# Substitutions in a nanobody designed against a VapC ribonuclease

The target was a VapC toxin family PIN domain ribonuclease from Burkholderiales.

Target sequence: MEPAVSLFLDACTLIYRFEGAAPFRTAAVDLLAQLTAPQASAELLVSRLSVLECRVKPLREGNAALLKRYDDFFAAVRIVELSAVVVDAATQLRARYGLKTPDALQAACAFAASERPVFVTADAGFTKVAGLDVRLISQV

Starting nanobody, numbered sequentially along the chain: QLQLVESGGGLVQAGGSLRLSCTASGSAAVMGWFRQGPGKEREFVAVILLLLGGIYYVDSVKGRFTISRDNAKNTLYLQMNSLKSEDTAVYYCAAKKTYRPYYDYWGKGTRVTVSS

All structures and changes in binding were computed rather than measured.

## 1. Leu49→Ile/Leu52→Phe

Leu49→Ile/Leu52→Phe moved predicted binding sharply downward, and the starting design remained the baseline. Binder Leu49 had rested against target Ala33, while binder Leu52 lay against target Phe73 and hydrogen-bonded through its backbone to target Arg17. The variant could not be placed reliably on the target. Both replacements were hydrophobic, suggesting a problem of shape or size, but their effects could not be separated.

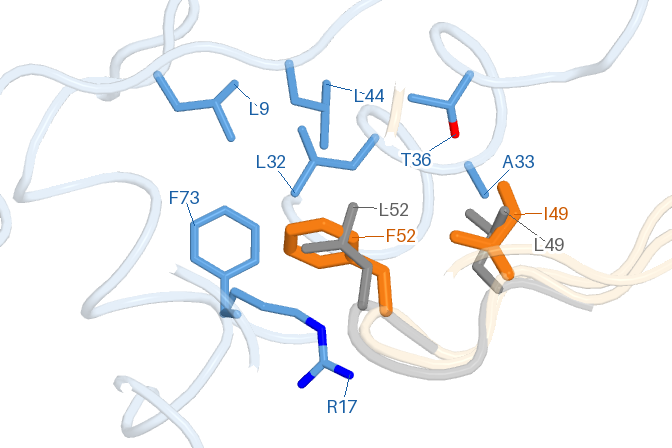
Leu49→Ile/Leu52→Phe near target Arg17, Ala33 and Phe73, with old side chains gray, new ones orange and target residues blue. Only one of the repeated predictions is pictured each time, with dashes for its possible hydrogen bonds; the text follows the consensus of the predictions, so the two can differ.

## 2. Arg100→Asn/Tyr102→Ser

Arg100→Asn/Tyr102→Ser had essentially no effect on predicted binding and was not retained. Binder position 100 only grazed target Ala42 with either side chain. Binder Tyr102 had hydrogen-bonded to the backbone of target Glu2, whereas the shorter serine made no persistent contact. That bond, at the very beginning of the target chain, therefore appeared dispensable.

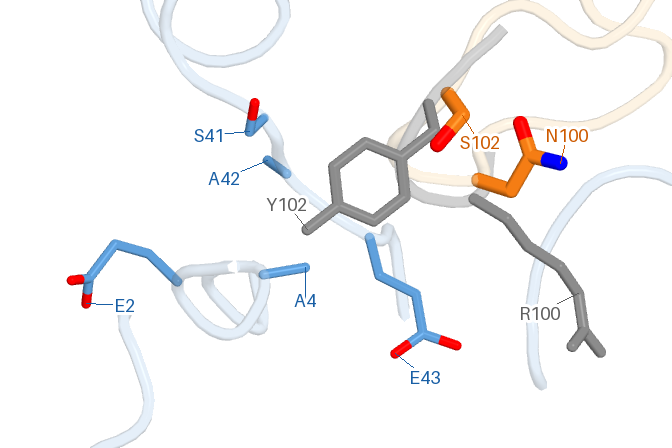
Arg100→Asn/Tyr102→Ser with target Glu2, Ala42 and Glu43.

## 3. Thr98→Arg/Arg100→Ile

Thr98→Arg/Arg100→Ile was predicted to bind more tightly than the baseline and replaced it. Binder Arg98 lay against target Ala76, as threonine had, and binder Ile100 only brushed target Ala42 and Glu43. The bond from binder Tyr102 to target Glu2 disappeared. These contacts did not explain the gain, and this trial alone could not assign it to either substitution.

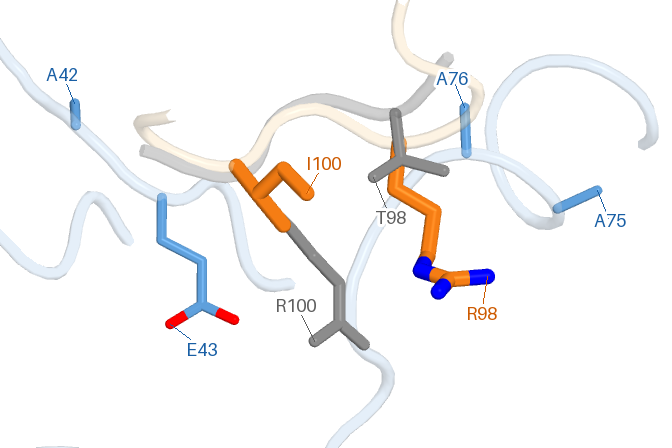
Thr98→Arg/Arg100→Ile with target Ala42, Glu43, Ala75 and Ala76.

## 4. Ile100→Arg

Ile100→Arg was predicted to benefit binding relative to the baseline and was carried forward. The restored arginine settled against target Glu43, which isoleucine had scarcely reached, plausibly helped by their opposite charges. Binder Tyr56 also gained a hydrogen bond to target Thr36. The new baseline differed from the start only by Thr98→Arg, which isolated that substitution as favorable.

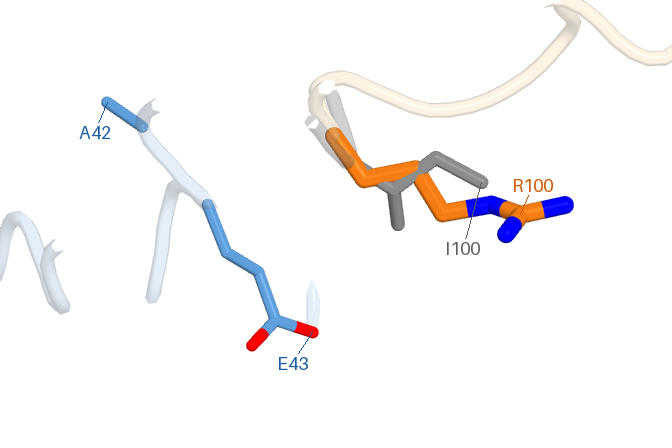
Ile100→Arg beside target Ala42 and Glu43.

## 5. Pro101→Ile

Pro101→Ile sent predicted binding steeply downward and was discarded. Binder Pro101 had fitted against target Ala4, Ser41 and Ala42, whereas isoleucine only skimmed the first two. Contacts shifted elsewhere too: binder Val47 left target Pro38, while binder Val30, Phe44 and Leu51 met target Ala40, Gln39 and Phe73, respectively. Proline restricts the backbone and may have held its loop in a shape suited to this surface.

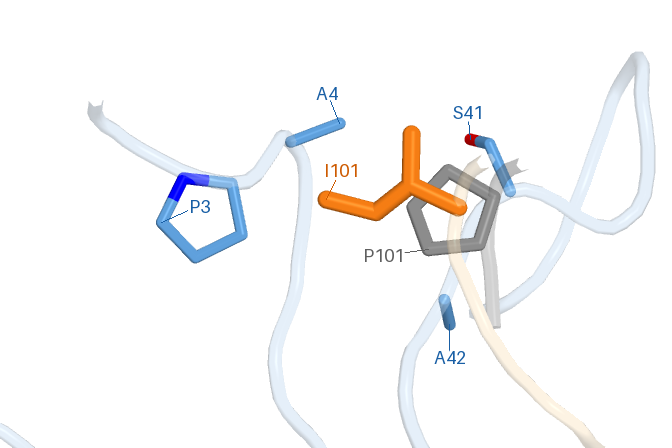
Pro101→Ile with target Pro3, Ala4, Ser41 and Ala42.

## 6. Leu52→Ala/Lys97→Phe

Leu52→Ala/Lys97→Phe was strongly unfavorable for predicted binding, so the baseline stood. No dependable arrangement of the complex emerged. Binder Leu52 had engaged target Arg17 and Phe73, while binder Lys97 had made only marginal contact with target Ala75 and Ala76. Removing most of the leucine's nonpolar surface was a plausible cause, although the phenylalanine could also have contributed.

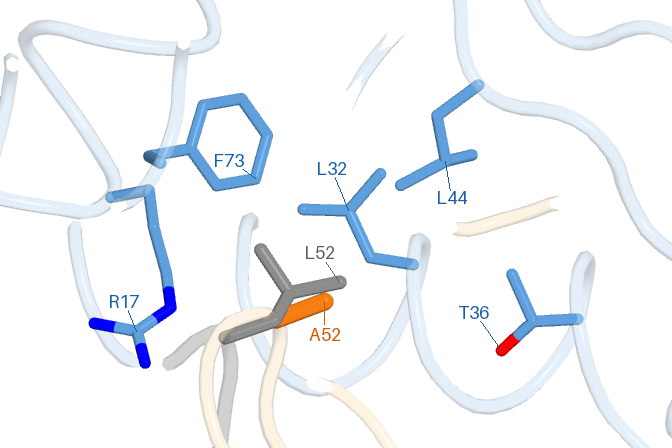
Leu52→Ala among target Arg17, Leu32, Leu44 and Phe73.

## 7. Lys97→Met/Pro101→Tyr

Lys97→Met/Pro101→Tyr was expected to bind far more loosely than the baseline and was not kept. Its position on the target was uncertain, so no new contacts could be assigned. A large aromatic residue had replaced the compact proline beside target Ala4, Ser41 and Ala42. The result agreed with a preference for binder Pro101, but the loss of binder Lys97 remained an alternative explanation.

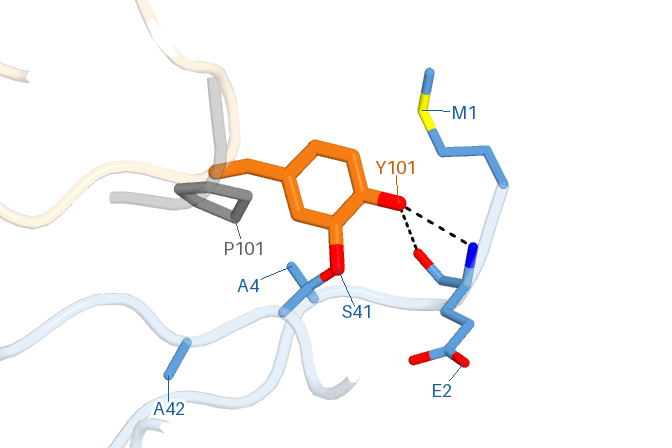
Pro101→Tyr with target Glu2, Ala4, Ser41 and Ala42.

## 8. Gly53→Ala

Gly53→Ala was predicted to be detrimental to binding, and glycine was retained. Both residues made only glancing contact with target Arg17, so the contacts offered no explanation. Glycine permits backbone angles that alanine disfavors, and this freedom may have helped to position the neighboring binder Leu52.

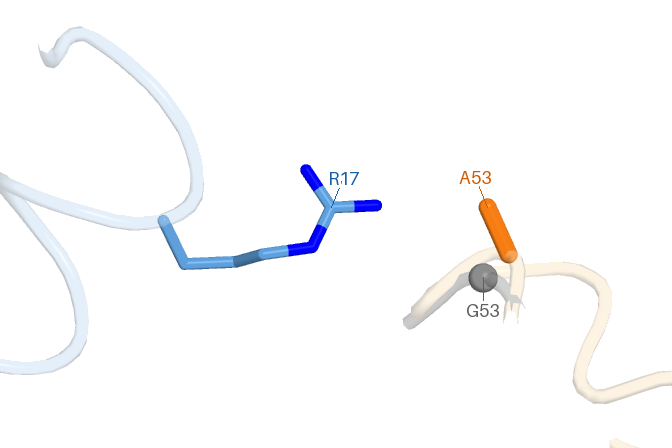
Gly53→Ala beside target Arg17.

## 9. Tyr56→Phe

Tyr56→Phe moved predicted binding in neither direction, and the baseline kept tyrosine. Removing the hydroxyl eliminated hydrogen bonds to target Thr36 and the backbone of target Ala33, but the ring still covered target Ala33, Ala37 and Pro38. Nonpolar contact thus seemed to matter more than these bonds, perhaps because water could satisfy the same polar groups.

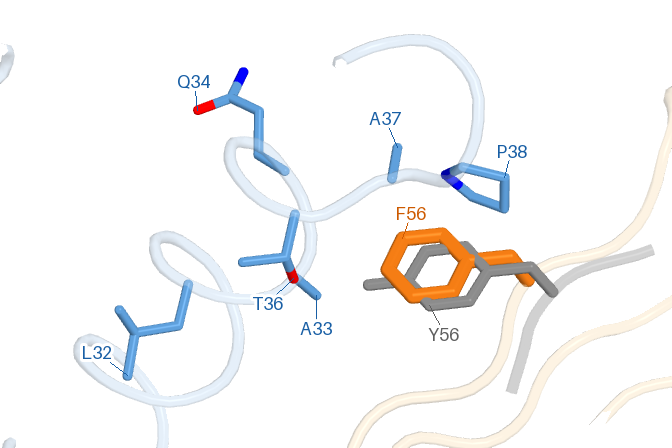
Tyr56→Phe with target Ala33, Thr36, Ala37 and Pro38.

## 10. Tyr99→Phe

Tyr99→Phe was unfavorable for predicted binding and was not adopted. Phenylalanine preserved the backbone-to-backbone hydrogen bonds with target Leu44 and Ala76 and still nestled against target Leu44, Phe73 and Ala76. Elsewhere, binder Tyr56 lost its bond to target Thr36, and binder Pro101 lost contact with target Ala42. The hydroxyl may have influenced how the nanobody was seated, although the local contacts showed no role for it.

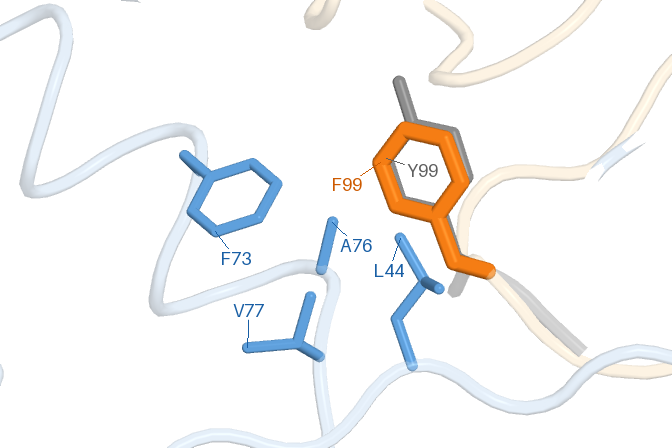
Tyr99→Phe among target Leu44, Phe73, Ala76 and Val77.

## 11. Arg98→Glu

Arg98→Glu was computed to bind much more loosely than the baseline and was set aside. Glutamate stayed against target Ala76 but lacked the arginine's hydrogen bond to the backbone of target Val77. Binder Val47, Tyr56 and Pro101 lost interactions with target Pro38, Thr36 and Ala42, respectively, while binder Tyr103 reached target Ala40. A negative charge may have been poorly suited to the backbone carbonyls at the end of this target helix.

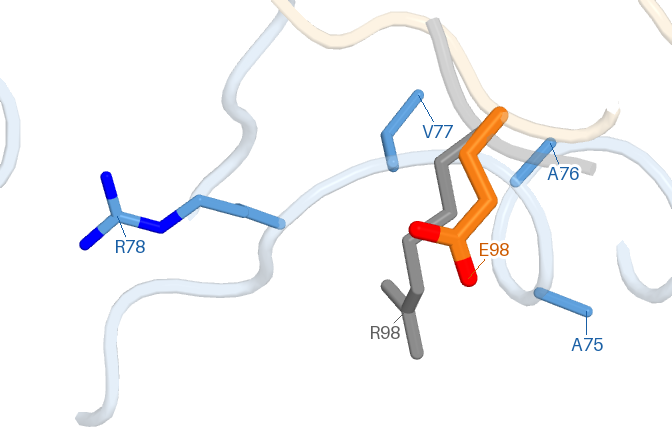
Arg98→Glu with target Ala75, Ala76, Val77 and Arg78.

## 12. Leu49→Asp

Leu49→Asp was predicted to be beneficial for binding and became the baseline. Like the leucine it replaced, aspartate made only slight contact with target Thr36. The differences lay elsewhere: binder Leu51 gained contact with target Phe73 and binder Leu52 with target Phe18, while binder Pro101 lost target Ala42. Aspartate may have acted indirectly, favoring a loop conformation that brought both leucines onto the target's aromatic rings.

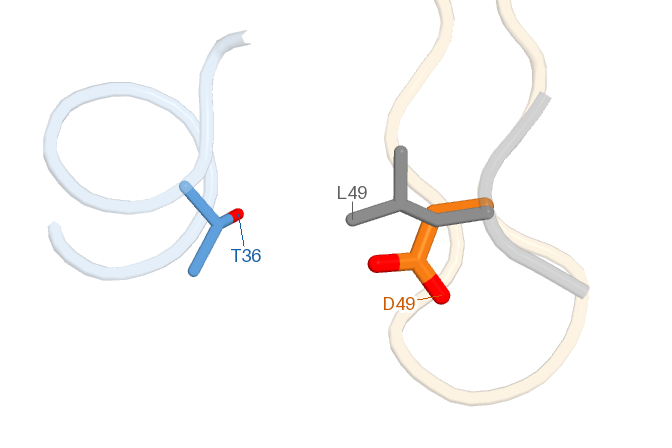
Leu49→Asp beside target Thr36.

## 13. Asp49→Lys

Asp49→Lys shifted predicted binding far downward, so aspartate stayed. Lysine lay along target Thr36 and hydrogen-bonded to its backbone, and binder Arg100 and Pro101 gained contacts with target Glu43 and Ala42, respectively. However, binder Leu52 withdrew from target Phe18. The long, positive side chain may have disturbed the seating of that leucine, at a cost the added contacts did not repay.

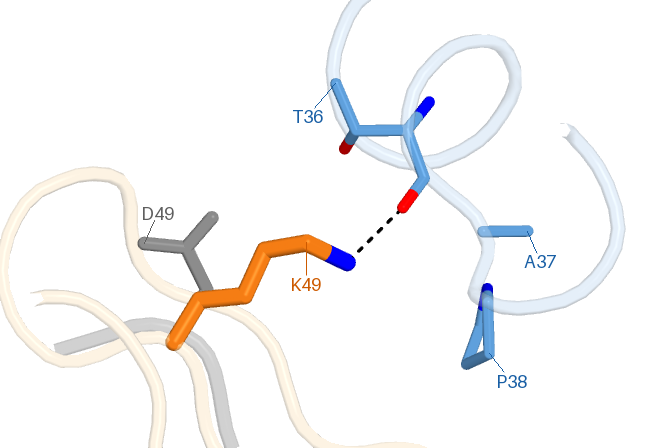
Asp49→Lys with target Thr36, Ala37 and Pro38.

## 14. Leu52→Lys

Leu52→Lys was highly unfavorable for modelled binding and was rejected. Binder Leu52 had contacted target Phe18 and Phe73, with its backbone bonded to target Arg17, whereas the variant had no well-defined placement. This single substitution isolated the sensitivity of position 52. Lysine would probably have brought a positive charge into nonpolar surroundings, close to the like-charged target Arg17.

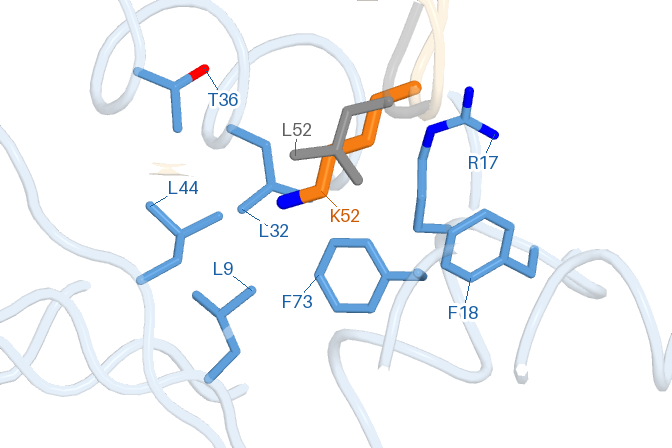
Leu52→Lys, overlaid on the baseline pose, with target Arg17, Phe18, Leu32 and Phe73.

## 15. Arg98→Phe

Arg98→Phe was practically indistinguishable from the baseline in predicted binding, and arginine was kept. In this baseline, binder Arg98 leaned on target Ala76 without the earlier hydrogen bond to target Val77, and phenylalanine reproduced that contact. A positive charge therefore appeared unnecessary, with the ring perhaps standing in for the arginine's aliphatic stem.

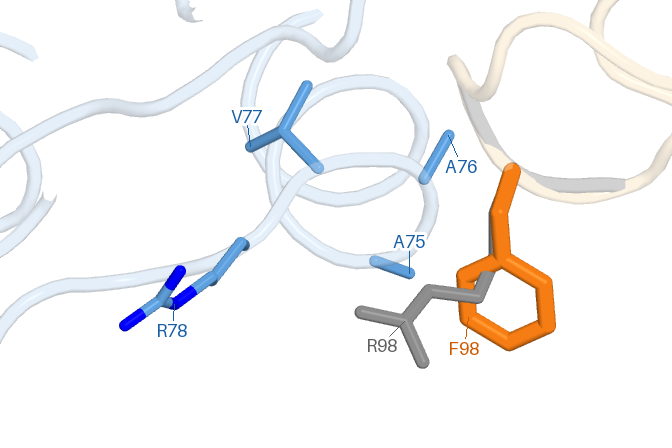
Arg98→Phe with target Ala75, Ala76, Val77 and Arg78.

## 16. Arg98→Tyr

Arg98→Tyr was expected to be neutral for binding, and the baseline was unchanged. Tyrosine, like arginine, rested on target Ala76. Together with the less favorable threonine and glutamate variants, this suggested that binder position 98 preferred a large side chain without a negative charge.

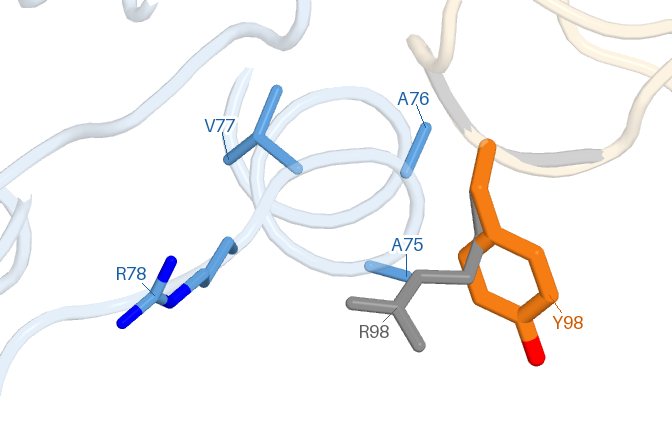
Arg98→Tyr with target Ala75, Ala76, Val77 and Arg78.

## 17. Leu52→Gln

Leu52→Gln drove predicted binding sharply downward and was not retained. The leucine's contacts with target Arg17, Phe18 and Phe73 gave way to a complex that could not be modelled with confidence. Because glutamine is uncharged and of roughly similar size, the result suggested that this site disfavored polar side chains even without a charge.

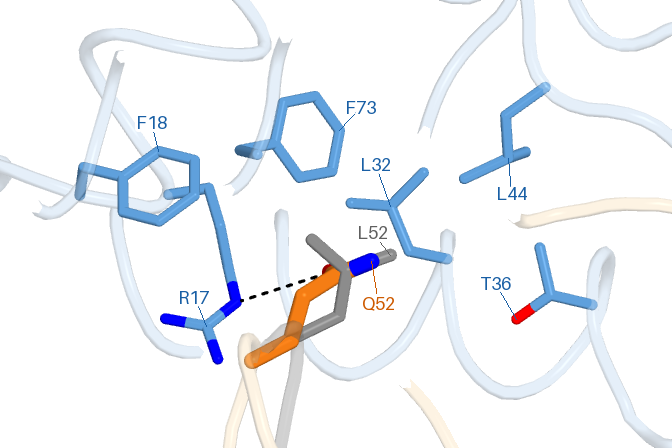
Leu52→Gln among target Arg17, Phe18, Leu32 and Phe73.

## 18. Tyr99→Phe

Tyr99→Phe, now made in the baseline carrying Asp49, was unfavorable for predicted binding and was dropped. Phenylalanine kept the backbone bond with target Ala76 but lost that with target Leu44. Its packing partners changed from target Leu44, Phe73, Ala76 and Val77 to target Thr36, Ala42 and Leu44, and binder Leu52 lost target Phe18. Tyrosine was thus preferred in both backgrounds, possibly because its hydroxyl helped to seat the nanobody.

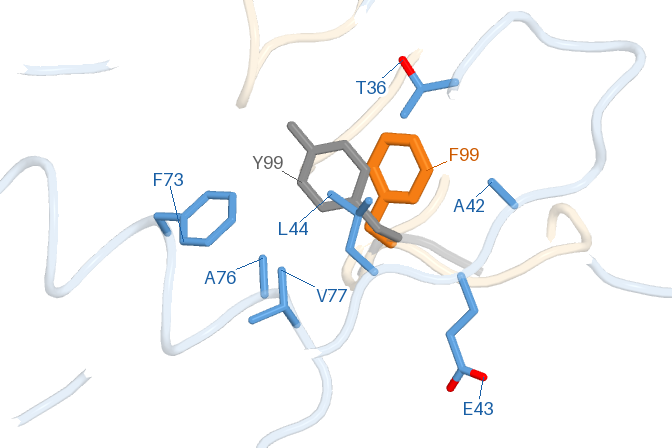
Tyr99→Phe with target Thr36, Ala42, Leu44, Phe73 and Ala76.

## The best design and the target's preferences

The best design came from trial 12 and carried Leu49→Asp/Thr98→Arg. Its predicted binding was far better than that of the start, and its interface was modelled with confidence.

Final sequence: QLQLVESGGGLVQAGGSLRLSCTASGSAAVMGWFRQGPGKEREFVAVIDLLLGGIYYVDSVKGRFTISRDNAKNTLYLQMNSLKSEDTAVYYCAAKKRYRPYYDYWGKGTRVTVSS

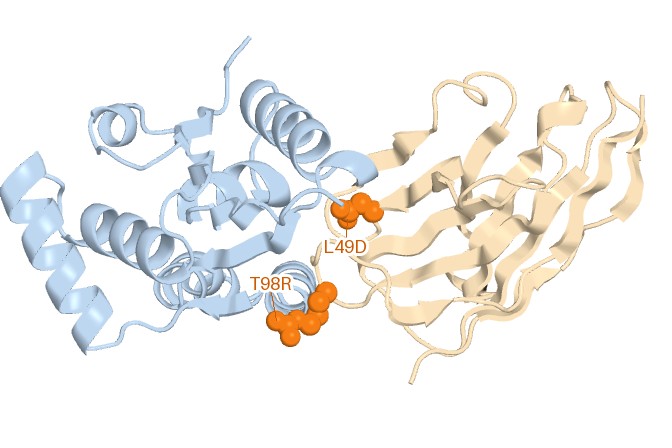
The whole final complex, with the target pale blue, the binder pale orange and side chains that differ from the start as orange spheres.

The predictions favored a largely nonpolar interface secured by backbone hydrogen bonds. Leucine was preferred at binder position 52, against target Phe18 and Phe73, with binder Leu51 alongside on target Asp72 and Phe73. Tyrosine was preferred at binder position 99, pairing with the backbone of target Leu44 and Ala76. An aromatic ring at binder position 56 covered target Ala33, Ala37 and Pro38, and binder Phe44 and Val47, which were not varied, also met that proline.

Around these contacts, the predictions favored a binder with Asp49, Gly53 and Pro101, probably for loop shape, and with arginine or an aromatic residue at position 98. Arginine was preferred to isoleucine at position 100. They argued against polar or charged residues at binder position 52, lysine at 49, glutamate at 98, removal of the Tyr99 hydroxyl, and larger residues in place of Gly53 or Pro101.